# Substitutions in a minibinder against a DUF1559 domain protein

The target is a DUF1559 domain-containing protein from Planctomycetota, and the sequence used here may be just one domain of it.

Target sequence: MATRPIFDGPGAPVSLRKDSAWGTYDSPTHYTYKGRTYTMNRNGLAGSFGLNGYLLDIPDRSQYEGAMPAAYGWRDLPHVANADTVPMFLDALRFDLWPNHVDAPASSEMGQLAGARMTQCCVNRHDGAVNCLFVDGSVRKVGLKELWTLKWHRSFNTAGPWTKAGGVLPYDWPQWMRPFKEY

Starting binder, a 71-residue minibinder: LKYNEAGVAKLDSPSGNFIAYVFRSDYFVAVFILNKKKGTLKLVEKFPPDKDVTDEDVEDIIEDYEEEVES

A model of the two together, with the target as the first chain:
Amino acid sequence: MATRPIFDGPGAPVSLRKDSAWGTYDSPTHYTYKGRTYTMNRNGLAGSFGLNGYLLDIPDRSQYEGAMPAAYGWRDLPHVANADTVPMFLDALRFDLWPNHVDAPASSEMGQLAGARMTQCCVNRHDGAVNCLFVDGSVRKVGLKELWTLKWHRSFNTAGPWTKAGGVLPYDWPQWMRPFKEY
Amino acid sequence: LKYNEAGVAKLDSPSGNFIAYVFRSDYFVAVFILNKKKGTLKLVEKFPPDKDVTDEDVEDIIEDYEEEVES
């Protein structure tokens, strides 16, 4: 199921984030279509879904966005333990996602392109949930509060401060999220 | 190609060594290849949003990537 691109929707920012993650690993900077070569414009990478950026292979001396060490990345994808908890692609405001367990939720159900990194996929697209493809190939809806329980990177605290196990209180959530299931 | 609920289509290579993930949006179509032996995921192709990317297109992309990796 394809979702509408949020960049063209009501209240969504038109501008696209500069994609520095694409410049830190060996991705193509151009492509060929019908005999013409197009230069990939990082600011033109827009869509309804985003990639868990911690799946990208980056040089050991580099960092993921948010200053997370390269060692936190998922490098041996076929052998990832509990791969059904590791997100790969999901509903989002930008192509590359860099959540961490201390990230605050979005202040709006339309999401938040500028802010803590989880806010870029904390979007109410599917009645309190987002669609997610996991590293094991499974697909399911993920509750918006459930996002903080997923193993985004090797050092992600799945019982962090935005989870029941981490002590989150119902009124810690922004008003628009309070009716949704707790995790 | 058959897209799932997350908007991603998946195609296994004939060799079983690669998986292609095709990500379609209103703004582009992107093809990623998971190299199962190396465990790495790489963006290998990006198309205009109106490109009708077929199973055959993806198989050709996998073959090109396989040649590139071995060279």

The target's site combines strand residues, including Tyr31, Tyr33, Tyr38, Phe49, Leu51, Met88, Phe89 and Leu133, with loop residues such as Ser48, Leu77, Arg94 and Phe95. All structures and outcomes here are model predictions, and none comes from an experiment.

Each trial is compared with the reference, the best design up to that point. The first reference is the starting binder, which the model cannot place on the target with confidence.

## Trial 1: L41H/K42L

Two neighbours in the binder's fourth strand change: Leu41 becomes a more polar histidine, and Lys42 an uncharged leucine. With the starting pose uncertain, neither old residue has known partners.

The pair comes out behind in the prediction. The variant's placement is also uncertain, so contacts cannot explain the result, and neither substitution can be singled out.

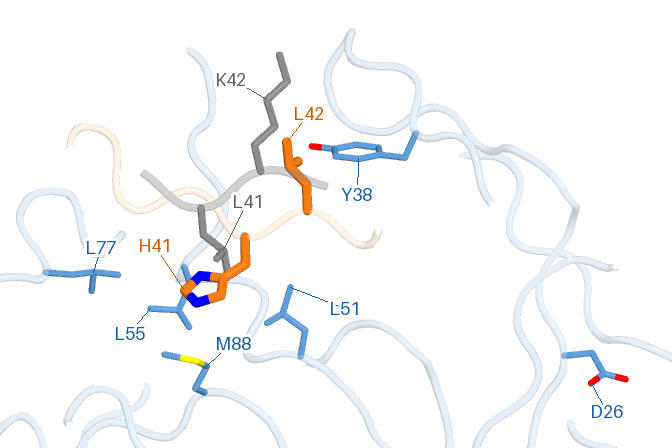
L41H/K42L near target Tyr38, Leu51, Leu55, Leu77 and Met88, with old side chains gray, new ones orange and target residues blue, as in every close-up. These views use one predicted model apiece and draw its polar contacts as dashes; the text follows the consensus of the predictions, so the two can differ.

## Trial 2: S25W

Ser25, a small polar residue in the binder's second strand, becomes tryptophan. The serine has no contacts that can be assigned reliably.

The modelled interaction gets stronger, and a credible pose emerges. Trp25 lies against target Ser48, Phe49, Arg94 and Phe95. Its broad indole ring probably anchors the binder by covering aromatic surface, and perhaps the long arginine side chain, that serine is too short to reach. The S25W design becomes the reference.

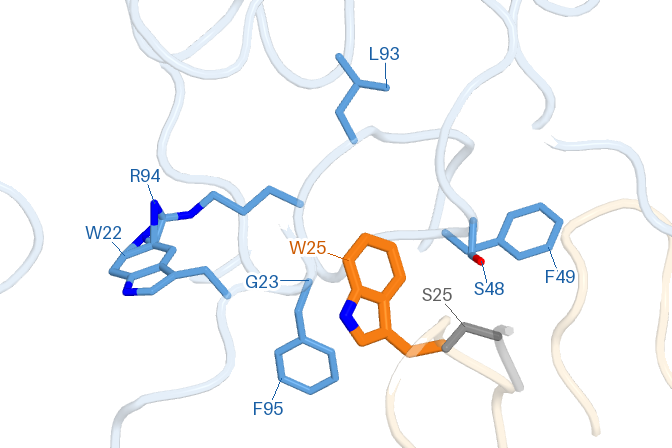
S25W beside target Ser48, Phe49, Arg94 and Phe95, with the old binder laid onto the new pose.

## Trial 3: K46M

Methionine replaces Lys46 in the binder's fourth strand, keeping a long side chain but removing its charge. The lysine only grazes target Ile6.

Predicted binding is essentially unchanged. The pose shifts, and Met46 rests against target Tyr31 and Tyr38, with a backbone hydrogen bond to Tyr38. These contacts bring no net gain, possibly because the shift costs something elsewhere. The reference keeps Lys46.

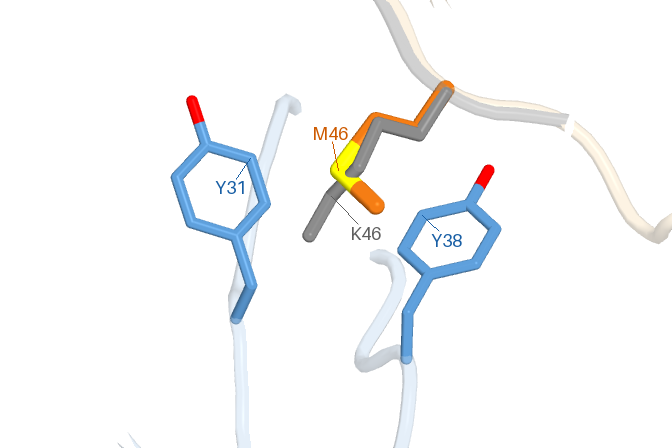
K46M beside target Tyr31 and Tyr38, with the old binder laid onto the new pose.

## Trial 4: F28V/L43Y

In the binder's third strand, Phe28 shrinks to valine, while Leu43 in the fourth grows to tyrosine. Phe28 sits against target Phe95, and Leu43 has no consistent target partner.

Together they are predicted to impair binding, and the model no longer settles on a pose. Losing the aromatic contact with target Phe95 could be responsible, as could the extra bulk at binder position 43; the trial does not separate them. Neither is kept.

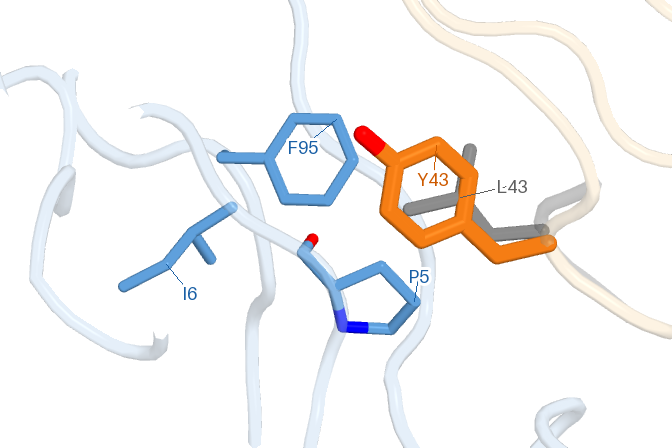
L43Y near target Pro5, Ile6 and Phe95, with the variant laid onto the reference pose.

## Trial 5: A6Y

Ala6, in a loop near the binder's N-terminus, becomes tyrosine. The alanine nestles against target Leu133.

The variant falls behind the reference in the prediction and has no dependable placement. A methyl group lets this loop approach the target closely, and a phenol ring probably needs more room than is available. Ala6 stays.

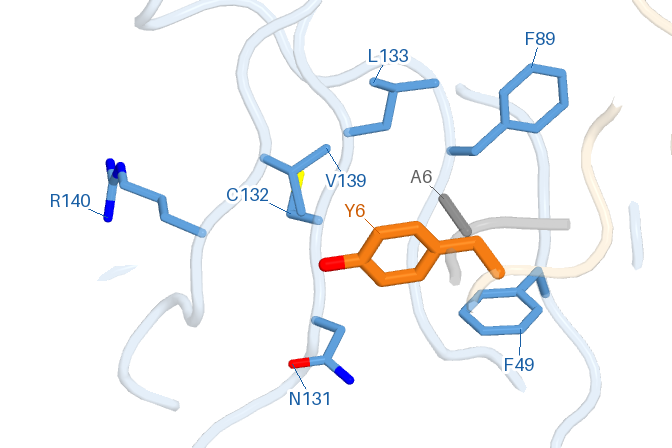
A6Y among target Phe89, Asn131, Cys132, Leu133 and Val139.

## Trial 6: F32M

Phe32 in the binder's third strand changes to methionine. Its ring meets four hydrophobic target residues: Leu51, Leu56, Phe89 and Phe95.

The modelled interaction gets weaker, and the pose becomes uncertain. Methionine is also hydrophobic, so the likely issue is shape: a thin, flexible chain may not fill the space between these residues as a flat, rigid ring does. The reference retains Phe32.

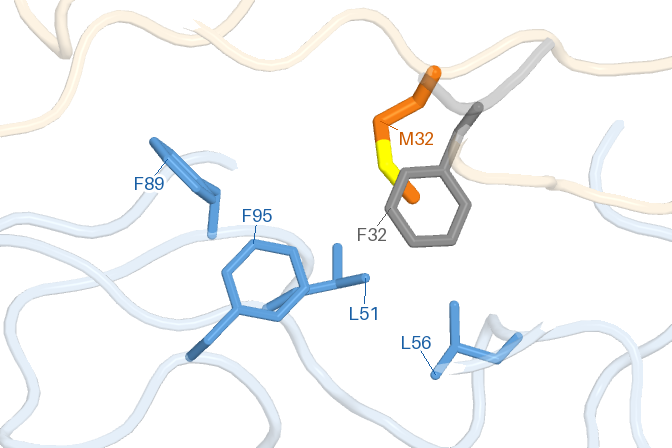
F32M with target Leu51, Leu56, Phe89 and Phe95.

## Trial 7: V8I

Isoleucine adds one carbon to Val8 in the binder's first strand. The valine touches target Phe89 and Leu133.

This comes out far behind in the prediction, with no trustworthy pose left. Both residues are hydrophobic and beta-branched, which suggests that the fit here is too tight for even one more carbon, although no reliable structure shows a clash. Val8 remains.

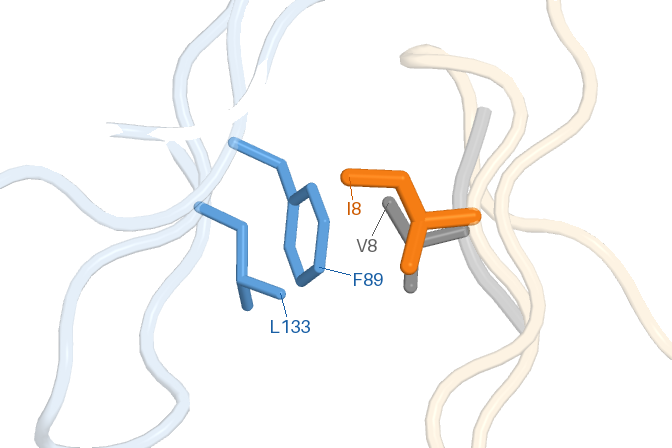
V8I next to target Phe89 and Leu133, with the variant laid onto the reference pose.

## Trial 8: V8Y

The same binder valine, in contact with target Phe89 and Leu133, now becomes an aromatic tyrosine.

Predicted binding weakens, and the model cannot position the variant with confidence. Both larger residues tried here lose to valine, consistent with limited space. Size alone does not explain why the bulkier tyrosine costs less than isoleucine. The reference is unchanged.

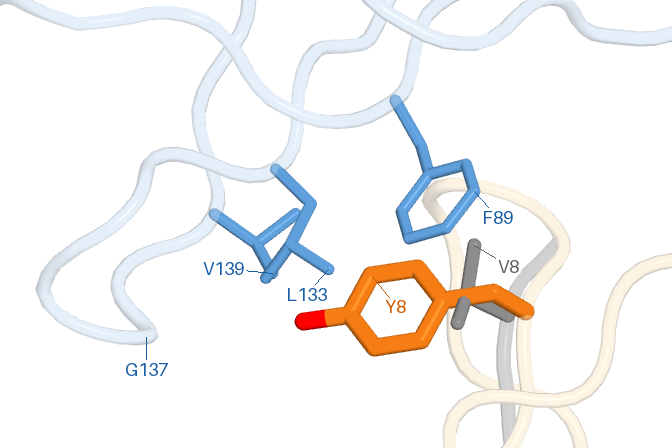
V8Y near target Phe89, Leu133, Gly137 and Val139, with the variant laid onto the reference pose.

## Trial 9: L1R/L43K

Two binder leucines take on positive charge: Leu1 at the N-terminus becomes arginine, and Leu43 becomes lysine. Neither leucine contacts the target consistently.

The modelled interaction weakens, and the binder's placement is lost. No broken contact accounts for this. A charge at position 43 may be awkward so near target Phe95, but the arginine could equally contribute. Both leucines stay.

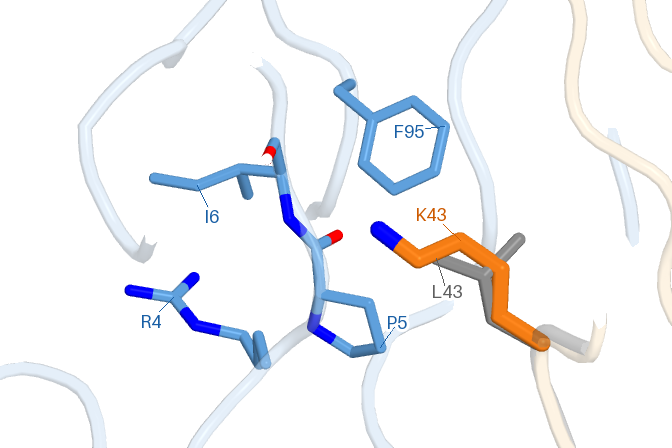
L43K near target Arg4, Pro5, Ile6 and Phe95, with the variant laid onto the reference pose.

## Trial 10: Y3L

Tyr3, in the binder's N-terminal loop, is replaced by leucine. The tyrosine makes no lasting contact with the target.

The substitution is predicted to impair binding. Leu3 does not engage the target either, but the pose moves and binder Tyr27 picks up a contact with target Met40. These contacts leave the loss unexplained, so the effect may be indirect, through the shape of the binder's loop. Tyr3 is retained.

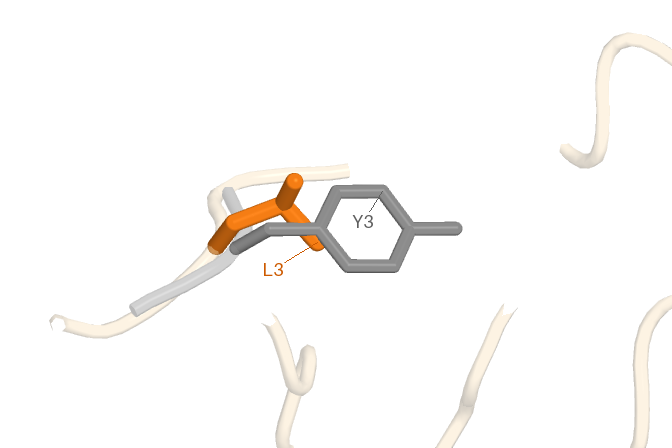
Y3L, with the old binder laid onto the new pose and no target residue close enough to be drawn.

## Trial 11: Y27E/P48S

Two binder loops change, with Tyr27 becoming glutamate and Pro48 serine. Tyr27 brushes target Pro10, Gly23 and Thr24, while Pro48 has no regular partner.

In the prediction the pair comes out behind, and its pose is unresolved. The old contacts are too sparse to explain much. Swapping a ring for a charge may matter, and so may loosening a loop that proline holds stiff. Neither substitution is carried forward.

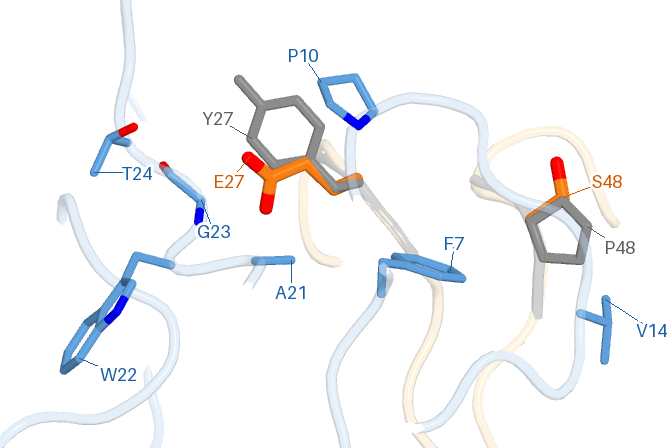
Y27E/P48S near target Phe7, Pro10, Trp22, Gly23 and Thr24, with the variant laid onto the reference pose.

## Trial 12: Y21W

Tyr21 in the binder's second strand becomes tryptophan. The tyrosine lies across target Met88, Phe89 and Leu133.

The modelled interaction gets weaker, leaving no convincing pose. The position remains aromatic, so the wider indole may simply fit poorly where a single ring sits well. Binder positions 6 and 8 also face target Leu133, and larger side chains fare worse there too. Tyr21 stays.

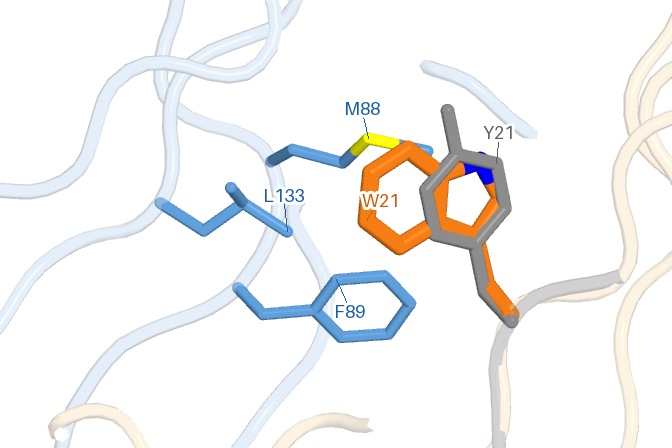
Y21W against target Met88, Phe89 and Leu133, with the variant laid onto the reference pose.

## Trial 13: L43N

Binder Leu43, which has no stable target contact in the reference, changes on its own to asparagine, a polar residue of similar size.

Binding is predicted to suffer, and the pose becomes doubtful. Tyrosine, lysine and asparagine have all appeared here in weaker designs, though only this trial isolates the position. All three add a polar group, so leucine may be preserving a nonpolar surface near target Phe95 or supporting the binder's sheet. It remains in the reference.

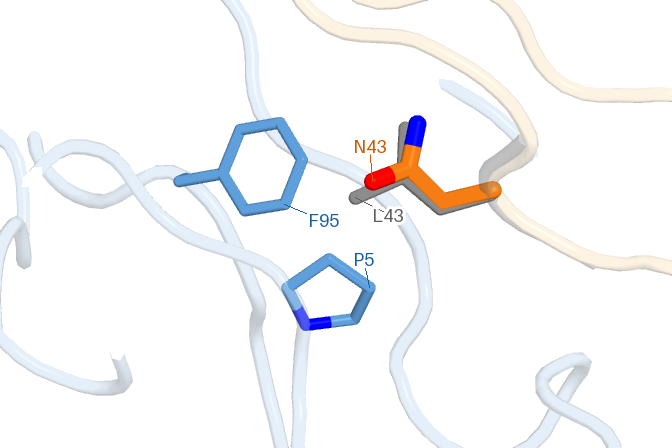
L43N near target Pro5 and Phe95, with the variant laid onto the reference pose.

## Trial 14: F23Q

Glutamine replaces Phe23 in the binder's second strand. The phenylalanine contacts three target aromatics: Phe49, Phe89 and Phe95.

The modelled interaction gets much stronger. Gln23 still touches target Phe89 and Phe95, and it forms a hydrogen bond to the backbone of target Phe49. The pose shifts, bringing binder Phe28 against target Tyr31 and binder Lys46 against target Tyr33.

A plausible reading is that the rigid ring crowds this spot, whereas a slimmer, flexible side chain lets the binder settle. The hydrogen bond may help as well. S25W/F23Q becomes the reference.

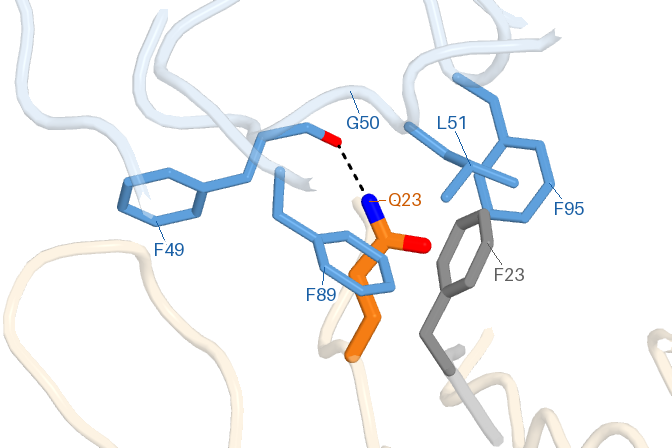
F23Q among target Phe49, Gly50, Leu51, Phe89 and Phe95.

## Trial 15: Q23M/D64E

Binder Gln23 becomes methionine, and Asp64 in the binder's helix lengthens to glutamate. The glutamine hydrogen-bonds to the backbone of target Phe49 and touches Phe89 and Phe95; the aspartate has no persistent target contact.

The pair is predicted to improve binding. Met23 gives up the hydrogen bond and fits against target Phe49, Gly50, Phe89 and Phe95, while Glu64 still has no steady partner.

Methionine probably keeps the slim flexibility of glutamine while better matching the nonpolar surroundings, so the hydrogen bond appears dispensable. The contacts point toward position 23, but a contribution from D64E cannot be excluded. Both substitutions enter the reference.

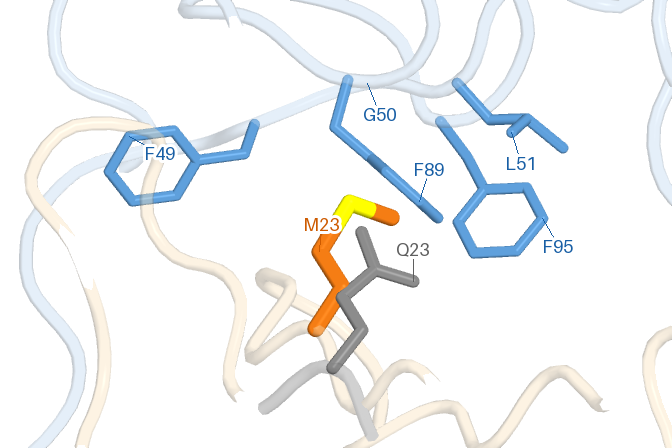
Q23M among target Phe49, Gly50, Leu51, Phe89 and Phe95.

## The resulting design

The best design overall carries F23M/S25W/D64E. It comes out far ahead of the start in the prediction, and its interface is modelled with confidence.

Final sequence: LKYNEAGVAKLDSPSGNFIAYVMRWDYFVAVFILNKKKGTLKLVEKFPPDKDVTDEDVEDIIEEYEEEVES

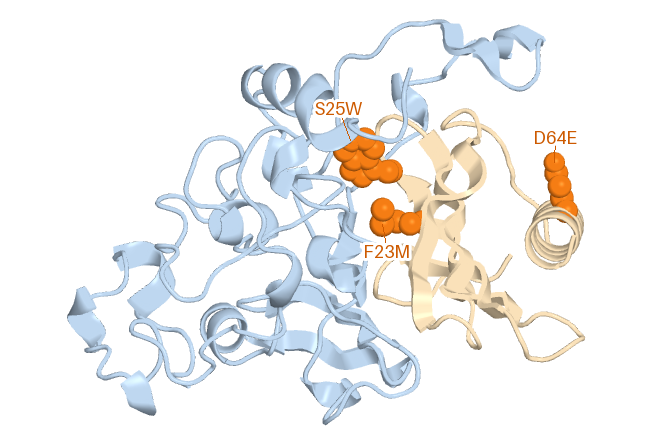
The whole final complex, with the target pale blue, the binder pale orange and the side chains that differ from the start as orange spheres.

## What this target wants from a binder

The predictions favor a hydrophobic face on the binder's sheet, fitted around target Phe49, Phe89 and Phe95. Binder position 25 benefits from a large aromatic: tryptophan covers target Ser48, Arg94 and Phe95 and hydrogen-bonds to the Phe49 backbone. Position 23 does best with a slim, flexible side chain, methionine in the top design, while position 32 prefers phenylalanine to methionine. Binder Phe28, Ala30 and Leu43 complete the cover over target Phe95.

Around target Leu133, the predictions favor keeping binder Ala6, Val8 and Tyr21 at their present size. At the edges of the final model, binder Asp26 hydrogen-bonds to target Ser48, and binder Glu45 forms a hydrogen bond with target Tyr33 and a salt bridge with target Lys34. Binder Gly39 pairs its backbone with that of target Leu77. No trial tests these polar contacts directly.

The modelled results argue against extra bulk at binder positions 6, 8 and 21, a phenylalanine at 23, and polar replacements for Leu43. They also caution against treating residues without steady contacts, such as binder Tyr3, as free to change.